# Tuning a minibinder against a HicB family antitoxin

The target is a HicB family antitoxin, or possibly one domain of it, from a type II toxin-antitoxin system in an Anaerolineae bacterium. Its binding site spans helix, strands and loops, mixing nonpolar patches with many acidic side chains.

Target sequence: MNNNPQHDLAYYLTLPYTIEVIADEDGGWFVHIPLLEGCMSQGDTWEEVLEMINDAKEGWLWVALKYGHIIPEPSVIEMQALQVE

The 84-residue minibinder meets this site with its second and fourth helices.

Starting design: MSEEFKELAKKVKKESSKEITFLQSEIIKKLNLNSIDDIKEYINDVEKILELVKSPEQYKVRKALKGLKEYFKIQLKKLKKKLQ

Computed backbone of the complex, before any changes:
Amino acid sequence: MNNNPQHDLAYYLTLPYTIEVIADEDGGWFVHIPLLEGCMSQGDTWEEVLEMINDAKEGWLWVALKYGHIIPEPSVIEMQALQVE
Amino acid sequence: MSEEFKELAKKVKKESSKEITFLQSEIIKKLNLNSIDDIKEYINDVEKILELVKSPEQYKVRKALKGLKEYFKIQLKKLKKKLQ
């Protein structure tokens, strides 16, 4: 049972990951977090887009922590801003 | 349907959208994204899986799968431009 989390889920959920939203040819929007490979979803309203990407982000991070995958973090400048408490 | 997508098809009836997102991420890592024909097959496979996920309580899983389908459409467009 080797577990190598550098931080907990709450920490990563506070980081300013860029969310990219792209209009879907079939209506609605594709949404993903480019830094978190595979973290993606789709929504038909803006509220749904936010709900779906937040769920996908939480799931991606939870699984990454559970299995000890490396979690990419936003740029150094953005990380310095988050360290100001 | 390729073996990668067969496992996804089995799990979409039971797993939450969060677990499906992880499985989709792992599937993407194993795929050949440098072949137009292969990417078209992946899109077709996702469409087949979407037909298995029509219940209202599965709406989040369906949204994850729609995201995966759109991801492949974007990769296909990028590859076609690269090969021009």
């Amino acid at each position: 049972m080797n577990n190598n989390p550098q931080h907990d889920l709450a920490y990563y959920l506070t980081l300013p990951y860029t969310i990219e939203v792209i209009a879907d040819e079939d209506g609605g929007w594709f949404v993903h977090i480019p830094l978190l490979e595979g973290c993606m979803s789709q929504g038909d309203t803006w509220e749904e887009v936010l709900e779906m990407i937040n769920d996908a982000k939480e799931g991606w991070l939870w699984v990454a922590l559970k299995y000890g995958h490396i979690i990419p973090e936003p740029s150094v400048i953005e990380m310095q801003a988050l360290q100001v408490e | 349907m390729s073996e990668e997508f067969k496992e996804l098809a089995k799990k979409v009836k039971k797993e939450s959208s969060k677990e499906i997102t992880f499985l989709q991420s792992e599937i993407i890592k194993k795929l050949n994204l440098n072949s137009i024909d292969d990417i078209k097959e992946y899109i077709n496979d996702v469409e087949k899986i979407l037909e298995l996920v029509k219940s209202p309580e599965q709406y989040k899983v369906r949204k994850a799968l729609k995201g995966l389908k759109e991801y492949f459409k974007i990769q296909l467009k990028k590859l076609k431009k690269k090969l021009q």

All structures and binding changes here are computed by a model, not measured. Each variant is built on and compared with the best design so far, called the template. Edited residues always belong to the binder.

## Variant 1

Arginine goes in place of Lys18, and histidine in place of both Tyr59 and Gly67. Lys18, on helix 2, contacts the target's Glu58 and Gly59. On helix 4, Tyr59 rests on target Met52, and Gly67 grazes the target's strands.

If these edits are introduced, binding is predicted to weaken sharply. The model finds no reliable placement for the binder, so there are no new contacts to read. One possibility is that histidine cannot fit where glycine sat.

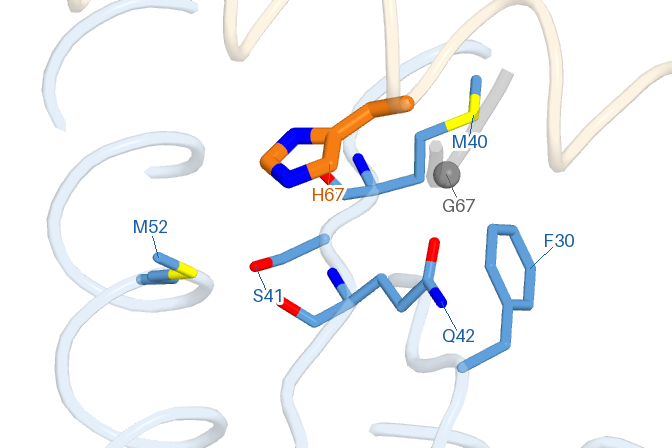
Histidine (orange) in place of Gly67 (gray), with target residues including Phe30, Met40, Ser41 and Gln42 in blue. These views use one predicted model apiece and draw its polar contacts as dashes; the text follows the consensus of the predictions, so the two can differ.

## Variant 2

Alanine goes in place of Glu70 on helix 4. The glutamate lies against target Phe30, close to target Asp24.

In a word, the prediction is: better. Alanine keeps the Phe30 contact, and binder Lys69 gains a salt bridge to target Asp26. Removing a negative charge beside Asp24 probably relieves repulsion. This variant becomes the template.

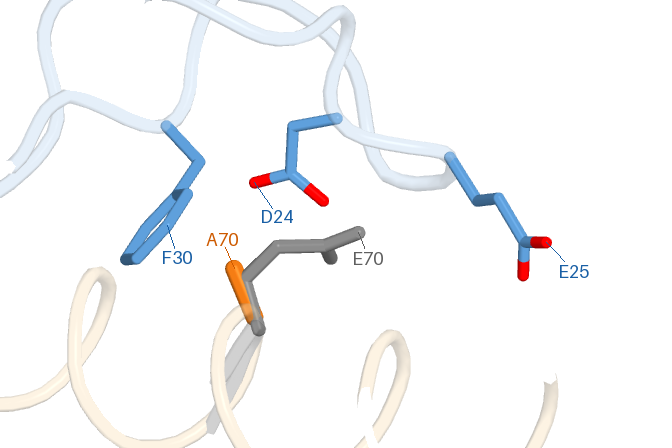
Alanine in place of Glu70, with target Asp24, Glu25 and Phe30.

## Variant 3

This variant has methionine in place of Phe22, leucine in place of Lys29 and serine in place of Ala70. On helix 2, Phe22 touches target Val63 and His69, while Lys29 brushes target Glu37. Ala70 sits on target Phe30.

So, variant versus template: the variant is predicted to bind more weakly. Met22 keeps only Val63, Leu29 has no stable partner, and Ser70 adds a hydrogen bond to target Asp24. Contacts shift elsewhere too, with binder Ile74 leaving target Ile22. Lost packing may outweigh the gains, but no single edit can be blamed.

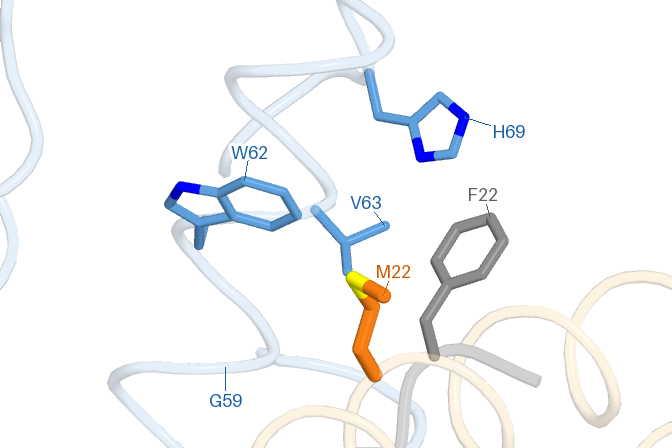
Methionine in place of Phe22, with target Trp62, Val63 and His69.

## Variant 4

Tyrosine goes in place of Lys18, which in the template lies against target Gly59.

After this edit, the binder is expected to hold on about as tightly as the template does. The tyrosine covers target Glu58, Gly59 and Trp62 and hydrogen-bonds to Glu58. These contacts don't explain why nothing is gained, and Lys18 stays.

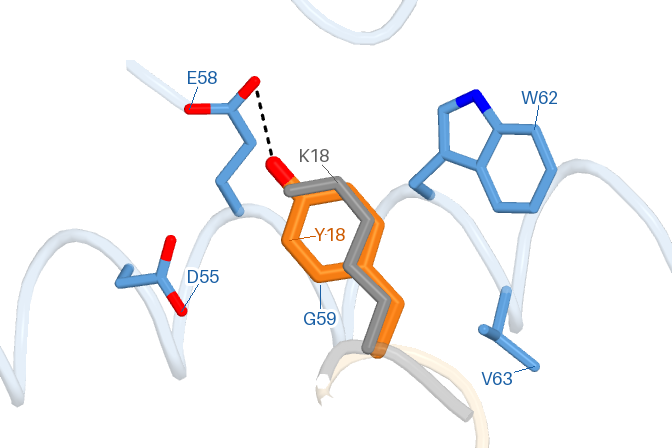
Tyrosine in place of Lys18, with target Glu58, Gly59 and Trp62.

## Variant 5

Next is lysine in place of Tyr59, which hydrogen-bonds to target Glu48 and leans on target Met52.

In silico, affinity is on par with the template. The lysine forms salt bridges with target Glu48 and Glu51 but gives up Met52. Charge pairing seems an even trade for the ring's contacts, and the edit is not kept.

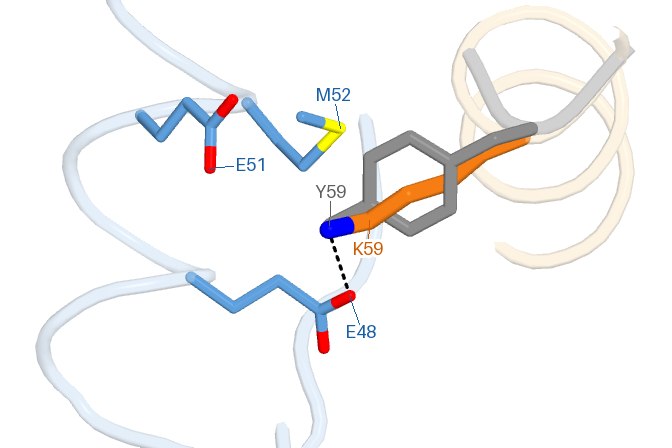
Lysine in place of Tyr59, with target Glu48, Glu51 and Met52.

## Variant 6

The edits are proline in place of Ser17, arginine in place of Lys63 and leucine in place of Lys66. Ser17, on helix 2, hydrogen-bonds to target Asp55. On helix 4, Lys63 engages the target's Ser41, Gln42, Asp44, Glu48 and Met52, while Lys66 touches Gln42.

Here is the call: predicted binding is flat, so the template stands. Proline loses the hydrogen bond, but arginine retains the salt bridges to Asp44 and Glu48, and leucine still meets Gln42. Enough of the network apparently survives.

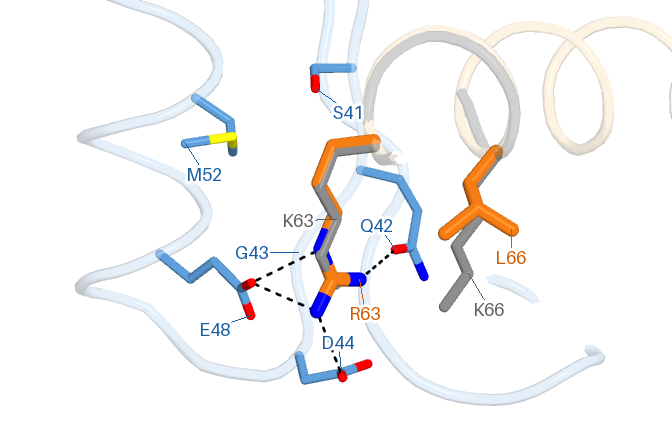
Arginine in place of Lys63 and leucine in place of Lys66, with target Gln42, Asp44 and Glu48.

## Variant 7

Methionine goes in place of Phe22, lysine in place of Tyr59 and phenylalanine in place of Tyr71. On the target, Phe22 touches Val63 and His69, Tyr59 touches Glu48 and Met52, and Tyr71 reaches from helix 4 to Phe30 and Met40.

If these edits are made, modelled binding stays about the same, and none is kept. Met22 trades His69 for target Trp60, and Lys59 pairs with target Glu48 and Glu51. Phe71 preserves both ring contacts, suggesting the hydroxyl is dispensable.

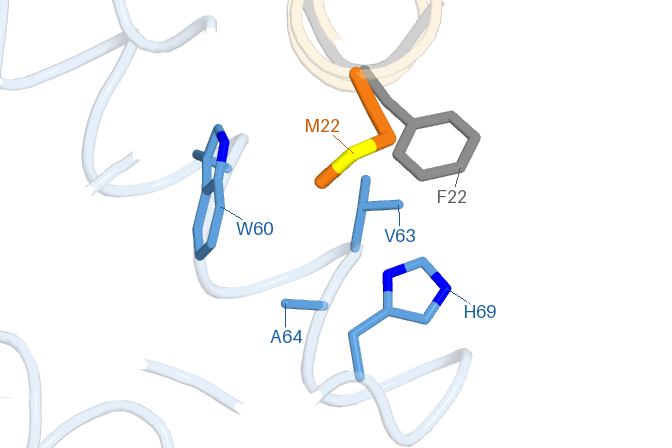
Methionine in place of Phe22, with target Trp60, Val63, Ala64 and His69.

## Variant 8

Tyrosine goes in place of both Lys29 and Ala64, with phenylalanine in place of Tyr71. Lys29 skims target Glu37, Ala64 on helix 4 just reaches target Ser41, and Tyr71 covers target Phe30 and Met40.

The prediction, in a word, is neutral, leaving the template unchanged. Tyr64 reaches the target's Ser41, Met52, Asp55 and Ala56, Tyr29 finds no lasting partner, and Phe71 keeps its contacts. Binder Ser17 loses its hydrogen bond to Asp55, so gains and losses may cancel.

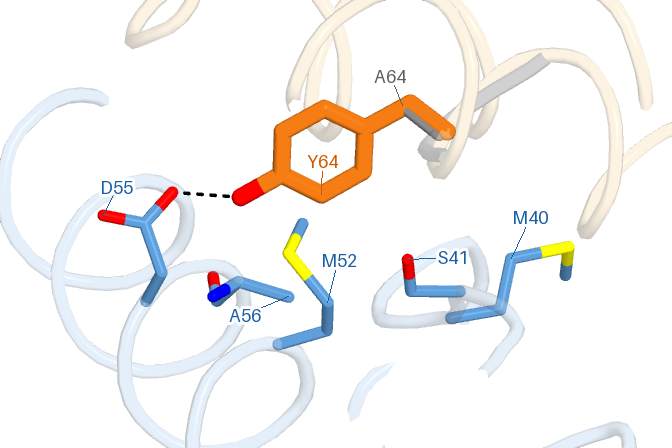
Tyrosine in place of Ala64, with target Ser41, Met52, Asp55 and Ala56.

## Variant 9

Here methionine in place of Phe22 and phenylalanine in place of Tyr71 join arginine in place of Lys73. Phe22 meets target Val63 and His69, Tyr71 meets target Phe30 and Met40, and Lys73 on helix 4 pairs with target Asp26.

So, variant versus template: they are predicted to bind about equally, and the template stays. Met22 touches target Trp60 and Val63, Phe71 holds its position, and Arg73 bridges target Glu25 and Asp26. Each edit conserves nonpolar character or charge, which may be why little changes.

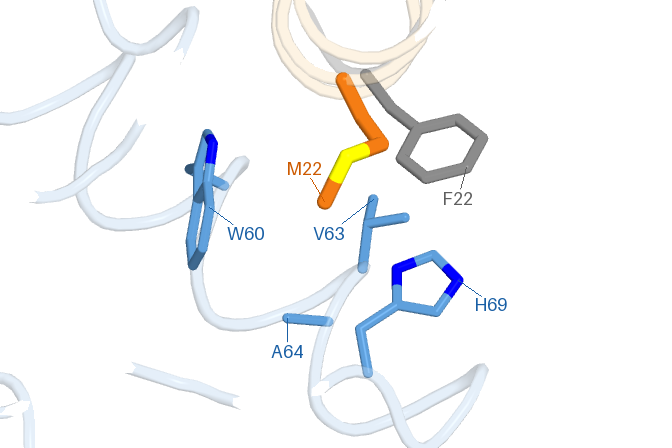
Methionine in place of Phe22, near target Trp60, Val63 and His69.

## Variant 10

Helix 4 receives tyrosine in place of Gly67, glutamine in place of Tyr71 and glutamate in place of Lys73. Gly67 lies over the target's strands, Tyr71 touches target Phe30 and Met40, and Lys73 pairs with target Asp26.

After these edits, the binder is predicted to hold on far more loosely than the template, with no dependable bound arrangement. Any of them could contribute: tyrosine may crowd the strands, glutamine removes an aromatic ring, and glutamate puts negative charge beside an acidic loop.

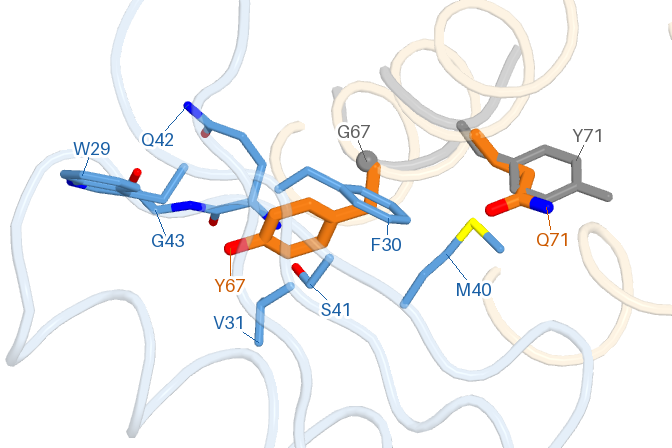
Tyrosine in place of Gly67 and glutamine in place of Tyr71, overlaid on the template's pose, with target Phe30, Met40, Ser41 and Gln42.

## Variant 11

Lysine goes in place of Asp38, a helix 3 residue with no consistent target contact.

In silico, affinity roughly matches the template's, and the edit is dropped. The lysine also finds no partner. Even against an acidic target, positive charge this far from the site seems to do little.

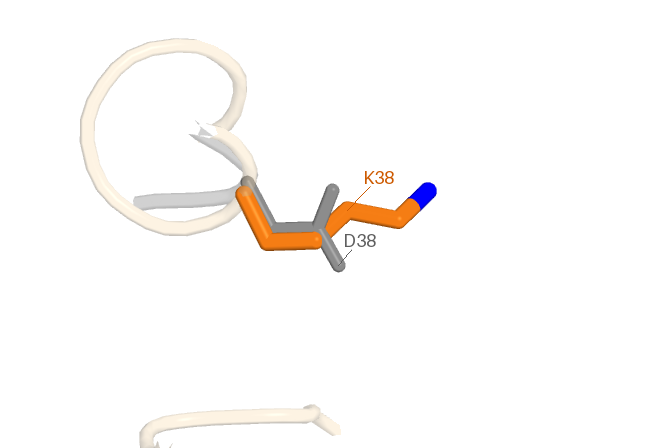
Lysine in place of Asp38, with no target residue near enough to show.

## Variant 12

The edits are tyrosine in place of Phe22, arginine in place of Lys63 and serine in place of Gly67. Phe22 touches target Val63 and His69. Lys63 bonds with the target's Ser41, Gln42, Asp44 and Glu48, and Gly67 skims the strands nearby.

Here is the call: predicted binding is far down. Tyr22 gains target Trp60 and a hydrogen bond to His69, but Arg63 keeps only a contact with target Met52, and Ser67 presses on Ser41. Arginine retained the polar network in variant 6, so crowding by serine is a plausible, though unisolated, cause.

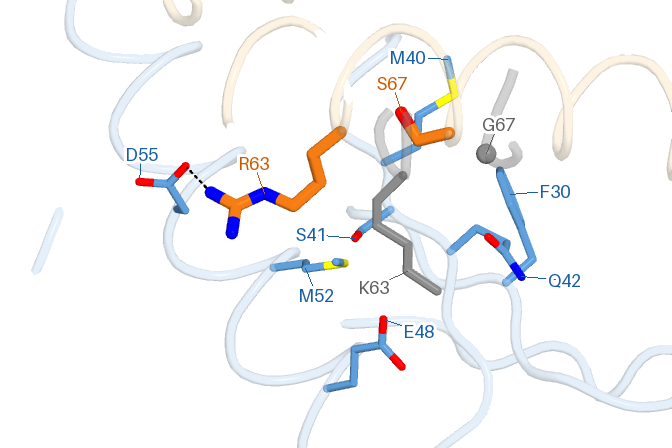
Arginine in place of Lys63 and serine in place of Gly67, with target Ser41, Gln42, Glu48 and Met52.

## Variant 13

Glutamate goes in place of Lys48, which sits on helix 3 without a regular target partner.

If this edit is introduced, binding is expected to stay about the same. The glutamate is likewise out of reach, presumably too distant for its charge to matter. The template keeps its lysine.

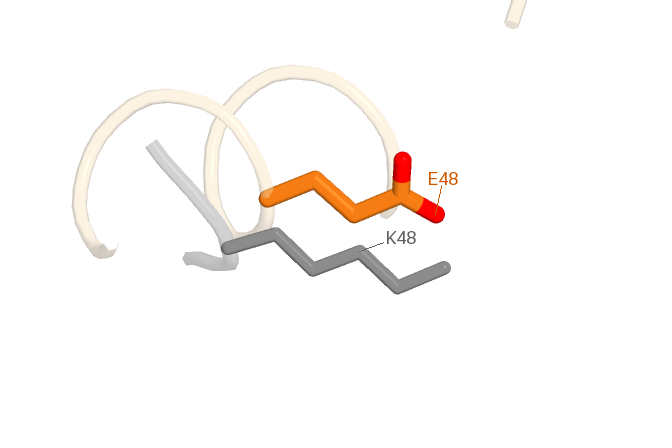
Glutamate in place of Lys48, with no target residue near enough to show.

## Variant 14

Arginine goes in place of Lys60 on helix 4. The lysine lies along target Met52 and forms a salt bridge with target Asp55.

One word sums up the prediction: neutral. Arginine bridges both Asp55 and target Glu51 but leaves Met52, apparently a balanced exchange. Lys60 stays.

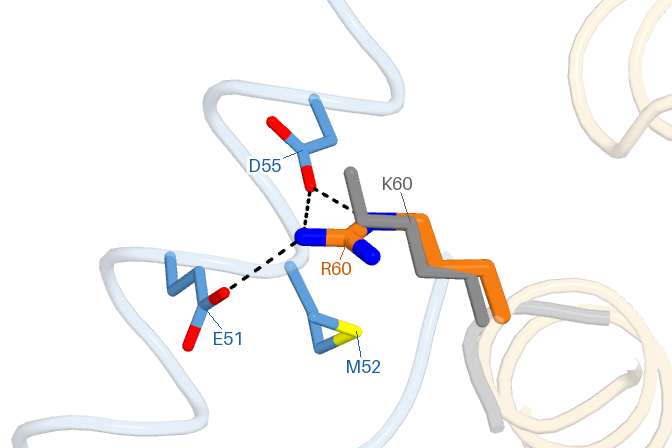
Arginine in place of Lys60, with target Glu51, Met52 and Asp55.

## Variant 15

Glutamine goes in place of Lys29, which only brushes target Glu37.

So, variant versus template: their computed binding is about the same. Glutamine makes a similarly faint contact, suggesting the charge here contributes little. The edit is not carried forward.

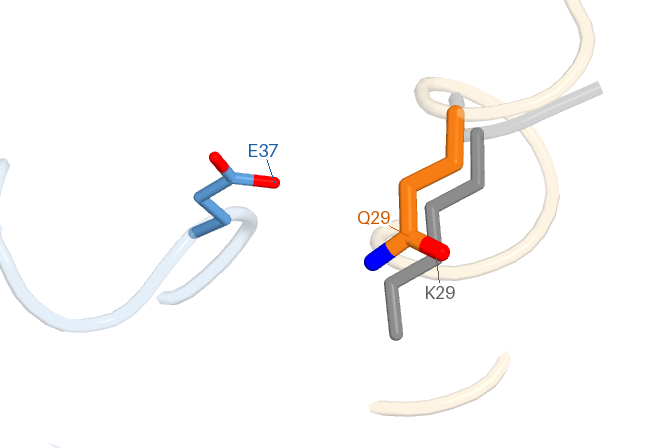
Glutamine in place of Lys29, with target Glu37.

## Variant 16

This variant has tyrosine in place of Lys18, valine in place of Thr21 and lysine in place of Tyr59. Lys18 touches target Gly59, Thr21 on helix 2 grazes target Gly38 and Ala56, and Tyr59 meets target Glu48 and Met52.

After these edits, the binder is predicted to hold on more tightly, and all three enter the template. Val21 settles against target Ala56 and Trp60, Tyr18 covers target Glu58, Gly59 and Trp62, and Lys59 pairs with Glu48.

Valine replaces threonine's hydroxyl with a methyl group, which should suit that nonpolar patch. The other two edits were neutral alone, but valine is untested alone, so the gain may depend on the combination.

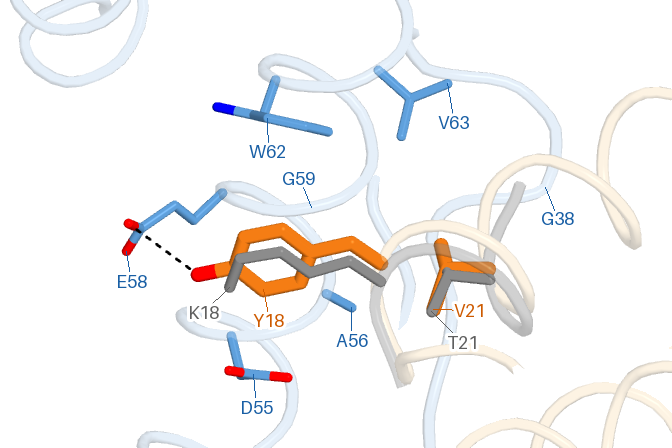
Tyrosine in place of Lys18 and valine in place of Thr21, with target Ala56, Glu58, Gly59 and Trp62.

## Variant 17

Valine goes in place of Ile28, alanine in place of Gly67 and asparagine in place of Lys73. Ile28, on helix 2, lightly touches target Glu37, Gly38 and Met40. Gly67 faces the target's strands, and Lys73 pairs with target Asp26.

In silico, affinity declines relative to the template. Val28 falls out of contact, and Asn73 touches target Glu25 but makes no salt bridge. Ala67 meets target Met40 and Ser41, while binder Val21 loses its packing. Even a methyl group at position 67 may nudge the binder aside, though the lost charge could also matter.

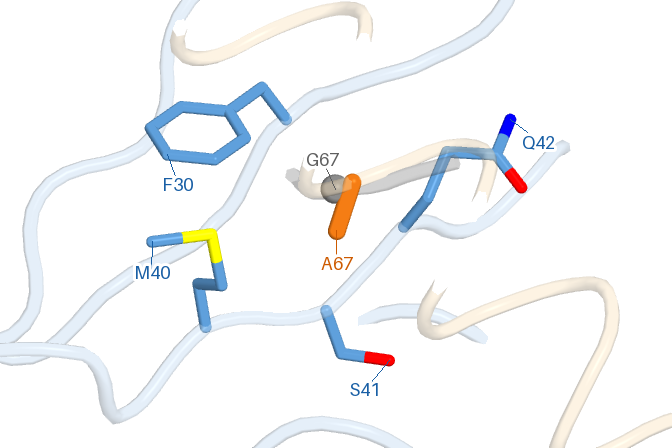
Alanine in place of Gly67, with target Phe30, Met40, Ser41 and Gln42.

## Variant 18

The edits are methionine in place of Phe22, asparagine in place of Gln24 and tyrosine in place of Leu33. Phe22 now touches target Val63, Ala64 and His69. Gln24, on helix 2, grazes target Met40, and Leu33 sits in a loop with no settled target contact.

Here is the call: predicted binding is up, and all three edits are kept. Met22 lies against target Trp60, Val63 and Ala64, and binder Lys29 now rests on target Glu37. Asn24 and Tyr33 add no contacts. Flexible methionine may fit well beside Val21, but earlier variants containing it were neutral or worse, and the contacts don't settle which edit helps.

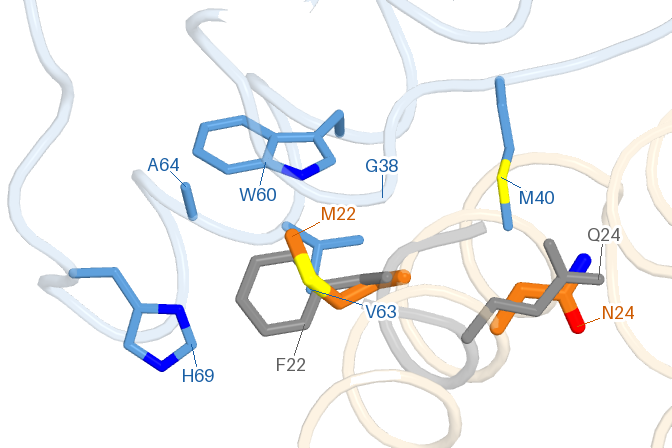
Methionine in place of Phe22 and asparagine in place of Gln24, with target Met40, Trp60, Val63 and Ala64.

## What this target wants

Variant 18 is the best design overall, with predicted binding far better than the start's. It carries Ala70 from variant 2, Tyr18, Val21 and Lys59 from variant 16, and its own Met22, Asn24 and Tyr33.

Final design: MSEEFKELAKKVKKESSYEIVMLNSEIIKKLNYNSIDDIKEYINDVEKILELVKSPEQKKVRKALKGLKAYFKIQLKKLKKKLQ

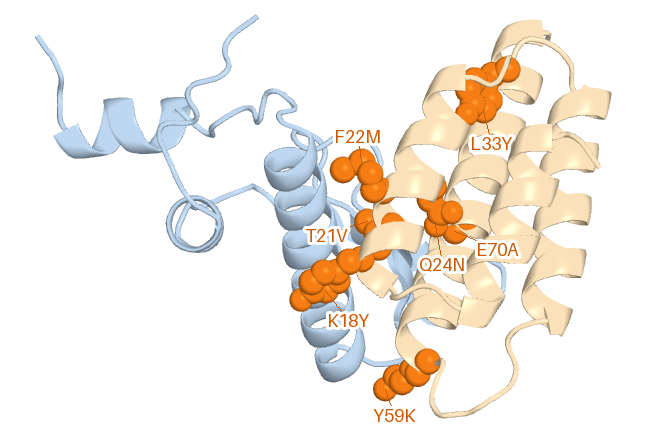
The final complex, with the target in pale blue, the binder in pale orange and side chains changed from the start as orange spheres.

On binder helix 2, the predictions favor Tyr18, Val21 and Met22 together, laying nonpolar surface along the target helix from Ala56 to Ala64. Binder Ser17 and Ser25 flank them with hydrogen bonds.

On helix 4, they favor positive side chains facing the target's acids. Lysines 59, 60 and 63 serve the patch formed by target Asp44, Glu48, Glu51 and Asp55, although tyrosine does about as well at 59. Lysines 69, 73 and 77 meet target Glu25 and Asp26. Around target Phe30, the preferred set is a small alanine at 70, an aromatic ring at 71 and isoleucine at 74.

The predictions argue against negative charge beside the target's acidic loop, and show no benefit from reversing charges on distant helix 3. They also favor leaving glycine at binder position 67, where the helix passes close to the target's strands. That position was never edited alone, but every variant with a side chain there is predicted to bind more weakly.